# Substitutions in a nanobody against protein C10

The target was protein C10 from Endopterygota, the insects that undergo complete metamorphosis. Its binding site was mostly helical, with a hydrophobic patch of methionine, leucine and phenylalanine side chains, several arginines and a short stretch of loop.

Target sequence: MASVPGFTLETAKAILTDVLTALNTPENLQKLAEAKENSGNEMLKMMQFVFPLVTQIQMDIIKNYGFPEGREGTVQFAQLIRALEREDSEIAQLHNQVRSYFLPPVTINSSTEASL

Starting nanobody: AVQLQASGGGFVQPGGSLRLSCAASGFTVGPFVNGWFRQAPGKEREFVSAIFLDGSIIYYADSVKGRFTISRDNSKNTVYLQMNSLRAEDTATYYCAAVIQVEKDSIDPVYWIYWGQGTQVTVSS

Computed backbone of the complex, before any changes:
């Protein structure tokens, strides 16, 4: 478990839900759509325009829950969620929804979350 | 200054293996995304693999899926590409790339893609 005080399964679900809510605001949906349009299916452009935007939205949310600001907090949060999702199916489902914002807009086979 | 040093290339027979490394230095805020790209003579640079900051989001080009594995060691700021079952068509210069935040003071941060110099991989029958 990470060293963040008071972290529970309930807190993890709350954080993931808050991240999803932030990603789905009209303002952020418009920013994401524009970034994805700019990028098409070119991974290099996705790396430059889409991935940092999604990551920044997540960073803004998790800092309110006691994670360090910036990259360090994002890494700590990811480690905690990866540990918890192995043991809790709701966390796994929420985390998959967050990860879907990183995927290209084209239709993908249903076989694996790591494909592309 | 930000620097990416790719290494681990070489000559290998088909079916062989190589492990590429990409060490990053000179940044204030570390990479958000790391990737590997390759370019064969006369061809455009093509995507090979990417790994995100959280390590749980990984992509592979279809041509390398199942044969190549990307990983990272955050304590060393190094990304690896384990290449197995190499084929002649994998021959290329391999470049690592990193997306790094440039401006710390901005509410609207700017991200830049940095490239290493590349390392040659040659697979010959």
């Amino acid at each position: 478990m990470a060293s963040v005080p008071g972290f529970t399964l309930e807190t993890a679900k709350a954080i993931l839900t808050d991240v999803l809510t932030a990603l789905n605001t009209p303002e952020n949906l418009q920013k994401l759509a524009e970034a994805k349009e700019n990028s098409g299916n070119e991974m290099l452009k996705m790396m430059q325009f889409v991935f940092p935007l999604v990551t920044q939205i997540q960073m803004d949310i998790i800092k309110n829950y006691g994670f360090p600001e910036g990259r360090e907090g994002t890494v700590q949060f990811a480690q905690l969620i990866r540990a918890l999702e192995r043991e809790d199916s709701e966390i796994a489902q929420l985390h998959n929804q967050v990860r879907s914002y990183f995927l290209p807009p084209v239709t993908i086979n249903s076989s694996t979350e790591a494909s592309l | 200054a930000v620097q990416l040093q790719a290494s681990g290339g070489g000559f290998v027979q088909p079916g062989g293996s190589l492990r590429l490394s990409c060490a990053a230095s000179g940044f204030t805020v570390g990479p958000f995304v790391n990737g590997w790209f390759r370019q064969a003579p006369g061809k455009e640079r093509e995507f090979v693999s990417a790994i995100f900051l959280d390590g749980s989001i990984i992509y592979y080009a279809d041509s390398v899926k199942g044969r190549f594995t990307i990983s990272r060691d955050n304590s060393k700021n190094t990304v690896y590409l384990q290449m197995n079952s190499l084929r002649a068509e994998d021959t290329a210069t391999y470049y690592c790339a990193a997306v790094i935040q440039v401006e710390k003071d901005s509410i609207d941060p700017v991200y830049w893609i940095y490239w290493g110099q590349g390392t040659q991989v040659t697979v010959s029958s």

All structures were computed, as was every verdict on whether binding rose, fell or held steady; nothing was measured. A script chose the substitutions, and each variant was made from and compared with the best design so far, which I call the reference. Residues are numbered sequentially along each chain, without an antibody numbering scheme.

## CDR2 and CDR1 at the helical face

The first variant carried I57V in CDR2, where the isoleucine lay against the target's R99 and F102. Against the reference, I57V was predicted to leave the nanobody a poorer binder, and it was dropped. No reliable pose emerged, so I can only suggest that valine, one carbon shorter, reached those side chains less well.

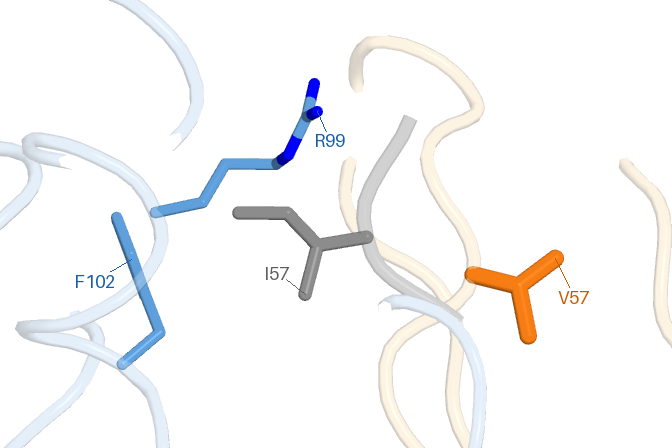
I57V laid onto the reference pose beside target R99 and F102, with the old side chain gray, the new one orange and target residues blue. In every panel, a dashed line is a polar contact in that particular model; only those that persist from model to model count as bonds in the text.

P31A changed a CDR1 proline whose backbone was hydrogen-bonded to target R71. As I read the prediction, this was a large loss for binding, and proline stayed. The variant could not be placed with confidence. Alanine has the same backbone carbonyl, so I suspect that what mattered was the loop shape imposed by the proline ring.

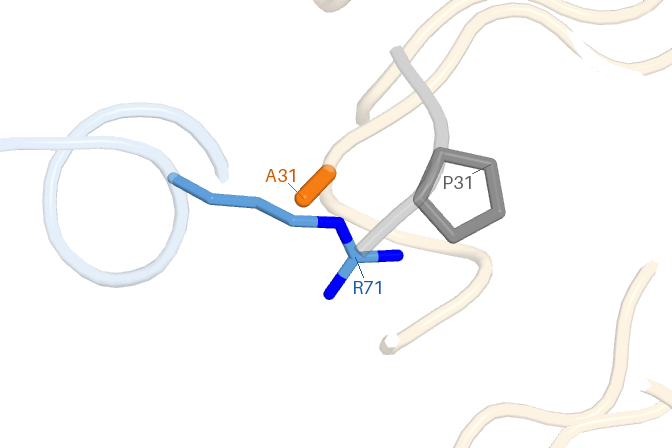
P31A superimposed on the reference pose, with target R71.

F52L replaced a CDR2 phenylalanine that rested on the target's F51 and F102. Introduced into the reference, it produced a predicted gain in binding and was carried forward. Leucine kept both aromatic partners, although the binder's Y59 lost contact with target L103. The contacts do not explain the gain; perhaps a smaller, more pliable side chain fitted the two rings more comfortably.

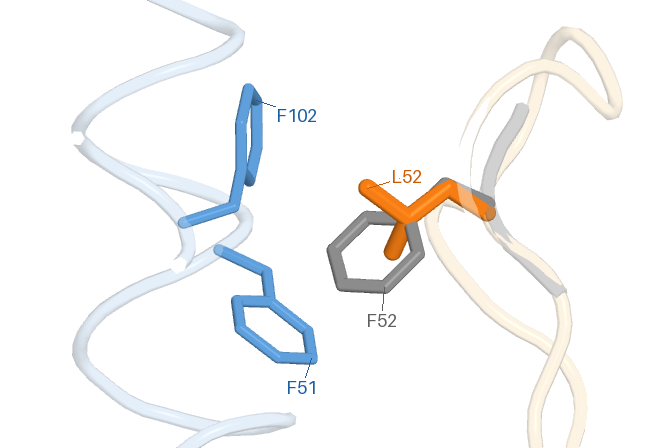
F52L with the target's F51 and F102.

## CDR3 and the middle of CDR2

I107S altered a CDR3 residue that had no persistent contact with the target. The substitution was predicted to make a better binder, and this variant, carrying F52L as well, became the reference. Serine made no lasting contact either, so the interface offers no direct explanation. A polar residue may simply have suited this part of the loop.

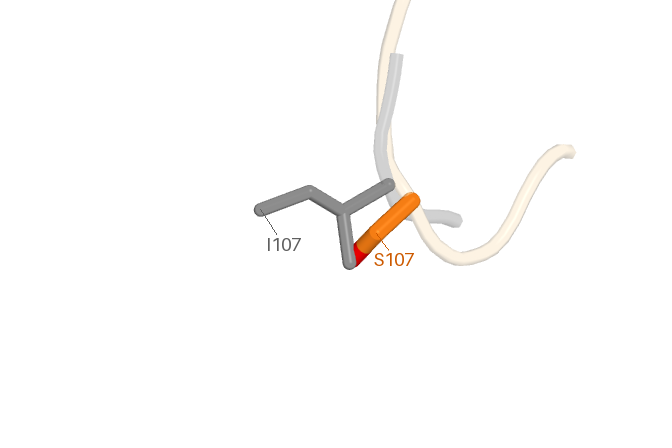
I107S, with no target residue near enough to be drawn.

L53D put an aspartate into CDR2 where leucine touched the target's T55, R71 and T74. To my eye, the computed result was a heavy loss for binding, and the variant was set aside. Aspartate formed a salt bridge with R71 but gave up both threonines, the pose shifted, and binder F32 came away from target M59. The ion pair probably could not repay the cost of partly burying a charge, especially next to the binder's own D54.

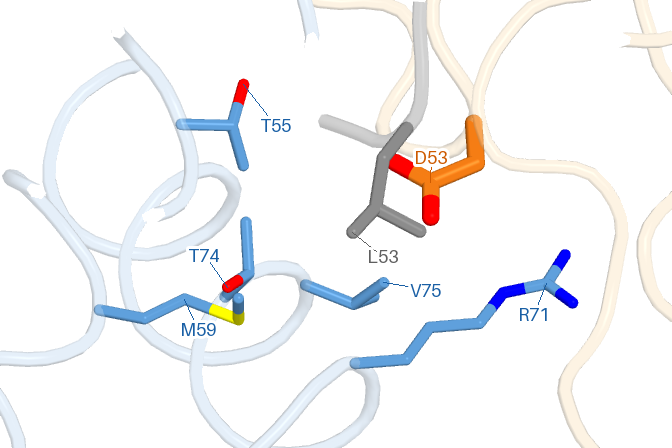
L53D among target residues T55, M59, R71, T74 and V75.

Q101H exchanged a CDR3 glutamine that only grazed target Q56. Placed in the reference, it produced a loss in modelled binding and was not kept. Histidine found no steady partner on the target. So faint a contact hardly accounts for the result, and the ring may instead have been awkward for the loop itself.

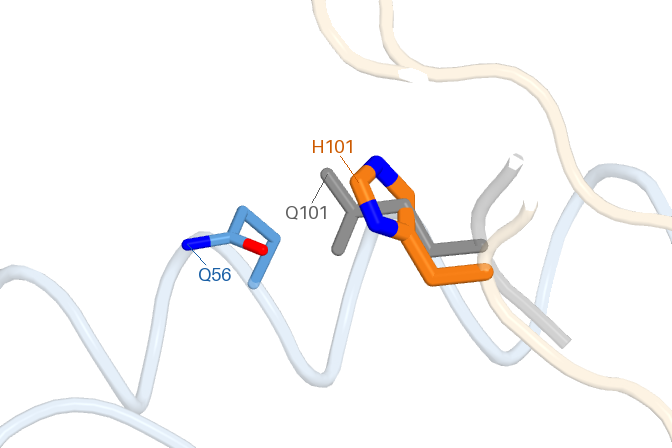
Q101H and the target's Q56.

L53V shortened the leucine lying against target T55, R71 and T74. Compared with the reference, predicted binding was about the same, and leucine was retained. Valine touched only R71, which suggests that leucine's packing against the threonines was worth little. It also points to charge, more than lost contact, as the trouble with aspartate.

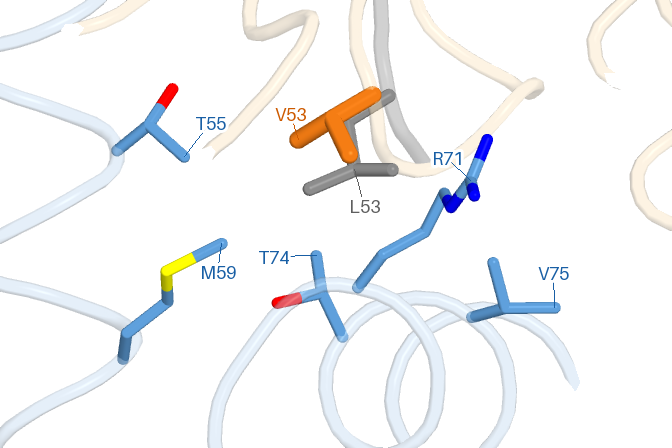
L53V with target T55, M59, R71, T74 and V75.

L52F restored phenylalanine where leucine sat against the target's F51 and F102. I read the prediction as a loss for binding, so L52 remained. The ring met the same two partners, and binder Y59 even added a contact with target P104. Leucine was thus preferred both with and without I107S, presumably for a quality of fit that the identity of its neighbours does not reveal.

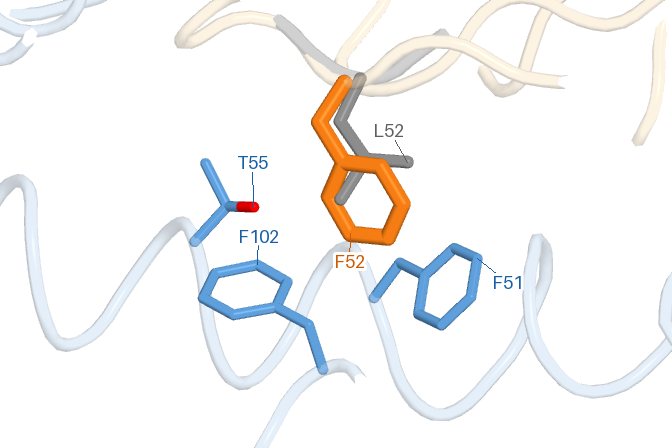
L52F beside target F51, T55 and F102.

## CDR1 and the hydrophobic patch

P31G removed the ring from the CDR1 residue whose backbone bonded to target R71. Introduced into the reference, it lowered predicted binding and was discarded. Glycine only brushed R71, without the hydrogen bond, while binder I113 picked up target M47. As with alanine, I infer that the loop needed proline's restraint, though the contacts do not say why alanine cost more.

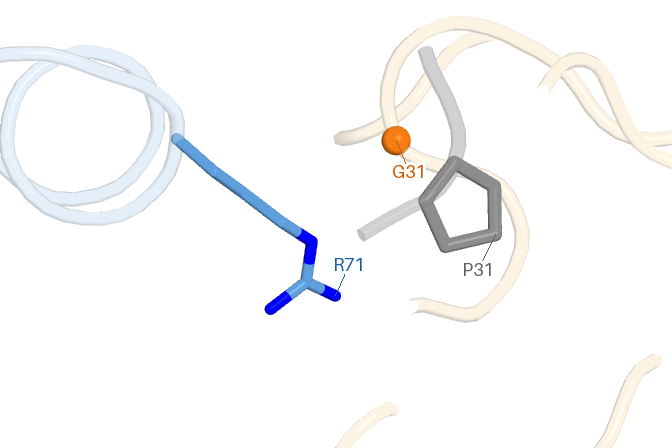
P31G next to the target's R71.

I113Q changed a CDR3 isoleucine seated against target L44 and Q48. It was predicted to leave the nanobody a far poorer binder than the reference, and isoleucine stayed. There was no trustworthy pose to inspect. In the starting design, the binder's F37 and W115 also gathered around L44, so a polar amide plausibly disrupted a hydrophobic cluster.

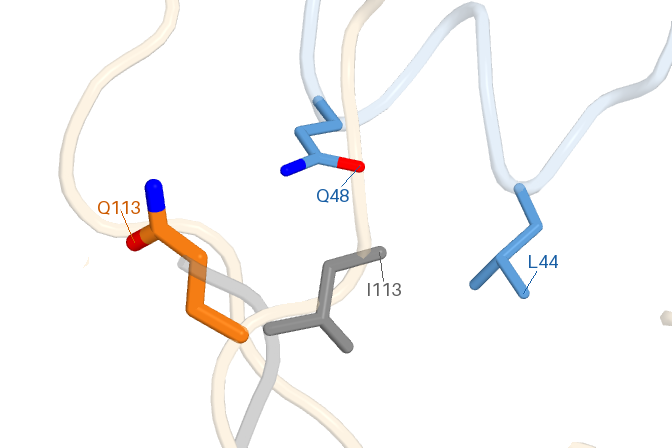
I113Q laid onto the reference pose, with target L44 and Q48.

G35L added a side chain at the end of CDR1, where glycine made only glancing contact with target M47. The way I see it, the modelled outcome was a loss, and glycine was kept. Leucine reached the target's L44 and M47, but the pose moved and binder F37 lost M47. There was probably too little room, so the new packing came at the expense of the old.

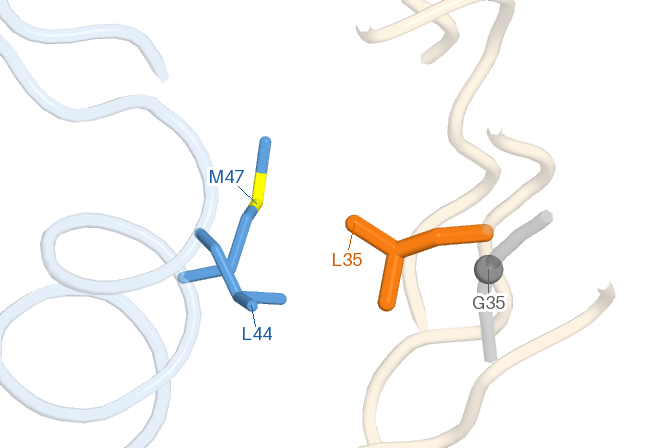
G35L with target residues L44 and M47.

## CDR2 and the target's arginines

S56G stripped the side chain from a CDR2 serine that leaned on target R82. In the reference, it produced a predicted loss in binding and went no further. Glycine merely skimmed the target's R82 and R99, although the backbone of binder G30 gained a hydrogen bond to target R71. Thinner packing and a floppier turn could both have contributed.

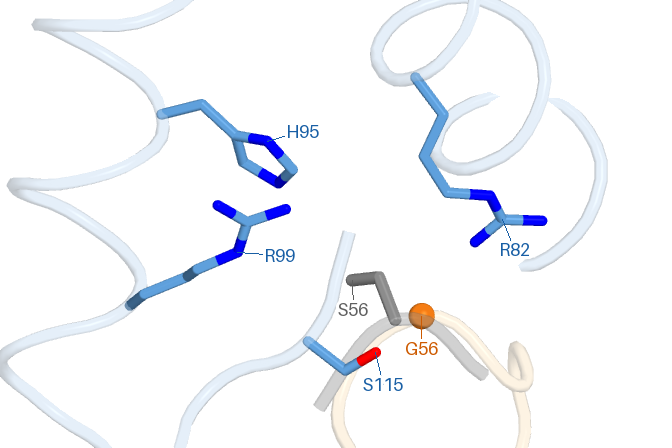
S56G with the target's R82, H95, R99 and S115.

L53H placed an imidazole where leucine met target T55, R71 and T74. Against the reference, it was predicted to give a better binder, and it was carried forward with F52L and I107S. Histidine stayed against R71 and hydrogen-bonded to T74. Target R71 also gained a backbone hydrogen bond from binder G30 and contact with binder F32, while losing its bond to binder N74. Elsewhere, F32 left target P52 and binder A50 reached target M47. My inference is that this partly polar spot suited a ring able to pack and hydrogen-bond without a negative charge.

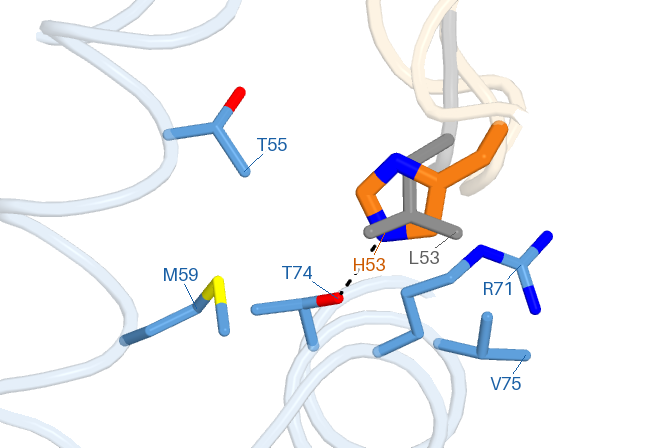
L53H among target T55, M59, R71, T74 and V75.

I57M replaced an isoleucine that now touched the target's F51, R99 and F102. I take the computed outcome as a loss for binding, and the reference stood. Methionine kept R99 and F102 but missed F51, and binder Y59 lost its hydrogen bond to the backbone of target L103. Together with valine, this suggests that the site wanted both the size and the branched shape of isoleucine.

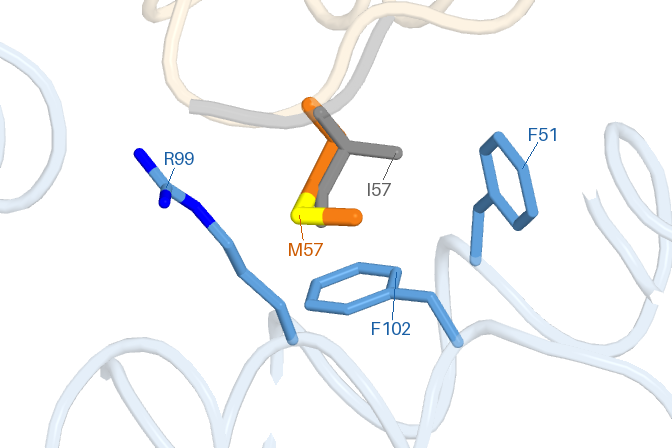
I57M beside target F51, R99 and F102.

D54I changed a CDR2 aspartate that lay against target V75 and A78 and bonded through its backbone to target R82. Introduced into the reference, it produced a large drop in predicted binding and was rejected. The pose shifted, leaving isoleucine against target T55 and T74. The binder also lost the hydrogen bond from H53 to target T74, and its A50 and I57 parted from target M47 and F51, respectively. A bulky, branched residue may have distorted a turn that aspartate favored.

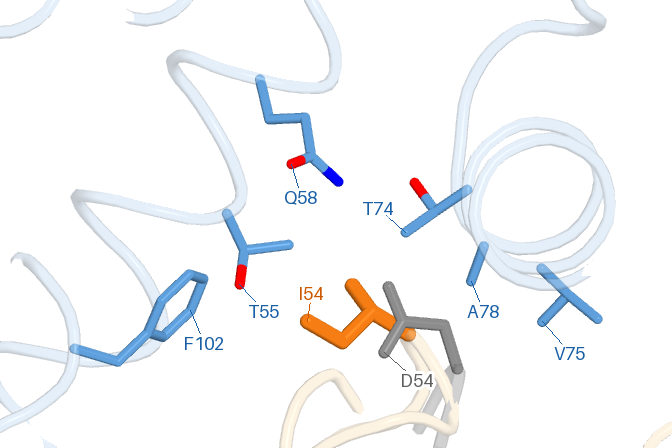
D54I with target T55, Q58, T74, V75, A78 and F102.

I57P put proline in place of the isoleucine contacting target F51, R99 and F102. It was predicted to make a poorer binder than the reference and was not adopted. Proline scarcely reached R99. The binder's I58 took up target F51 as Y59 left it, and its S56 bonded to target R82. Further away, binder F32 traded target R71 for P52, and binder A50 lost target M47. These rearrangements apparently could not replace isoleucine's fit.

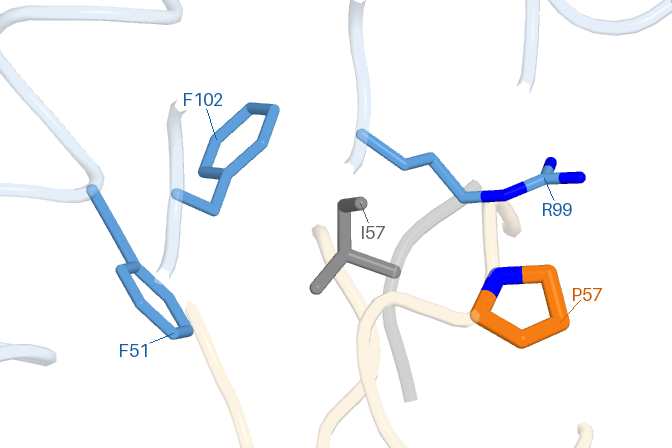
I57P with the target's F51, R99 and F102.

D54H substituted histidine for the aspartate that touched target V75 and A78 and made the backbone bond to target R82. As I see it, the prediction was a severe loss, and aspartate stayed. Histidine lay against target T74, V75 and A78 but lacked the R82 bond. Binder F32 lost target R71, binder I57 lost target F51, and binder Y59 lost its bond to the backbone of target F102. Both replacements at position 54 added bulk and removed a negative charge near R82, and either effect could have been responsible.

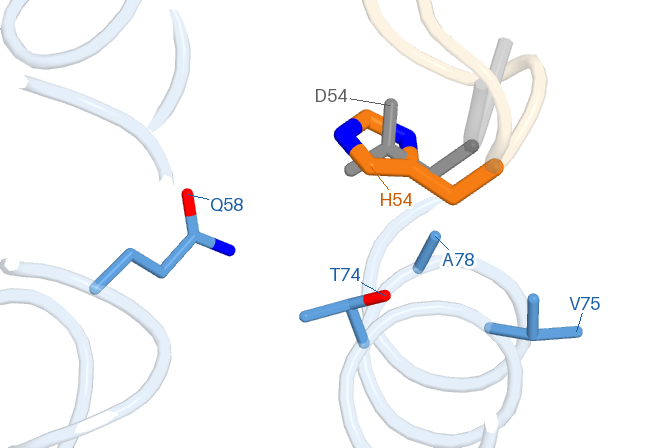
D54H beside target Q58, T74, V75 and A78.

## The interface as a whole

The best design carried F52L, L53H and I107S. It was predicted to bind far better than the start, and its interface was modelled with confidence.

Final sequence: AVQLQASGGGFVQPGGSLRLSCAASGFTVGPFVNGWFRQAPGKEREFVSAILHDGSIIYYADSVKGRFTISRDNSKNTVYLQMNSLRAEDTATYYCAAVIQVEKDSSDPVYWIYWGQGTQVTVSS

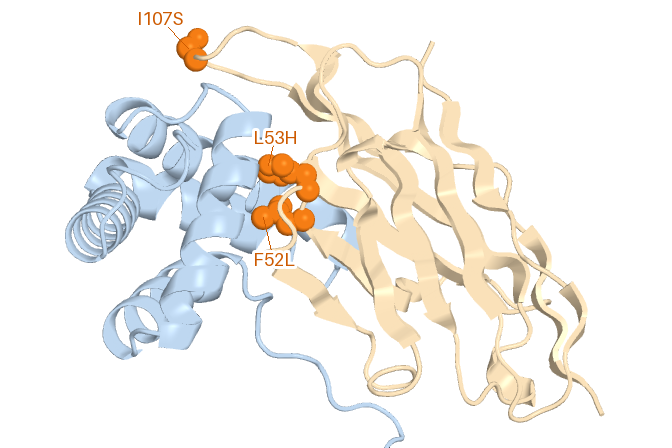
The whole final complex, with the target pale blue, the binder pale orange and the side chains that differ from the start as orange spheres.

The predictions favored a binder that covered the target's M43, L44, M47, F51 and F102 with closely fitting nonpolar side chains. On the nanobody, that meant leucine over phenylalanine at 52, isoleucine at 57 and 113, and glycine leaving room at 35. Its V33, F37, F47, V99 and W115 also lined this patch, and its Y59 bonded to the target's backbone, but none of these was varied.

Near the target's R71 and R82, the predictions favored binder residues likely to hold the loops in shape: proline at 31, aspartate at 54 and serine at 56. At 53 they preferred histidine, which could hydrogen-bond to target T74. In CDR3, glutamine at 101 and serine at 107 were favored despite little or no contact.

They weighed against a negative charge at 53, extra bulk at 35 or 54, a polar amide at 113, a reshaped side chain at 57 and glycine at 31 or 56. A new salt bridge or added packing brought no predicted benefit when it came with a shift in the pose.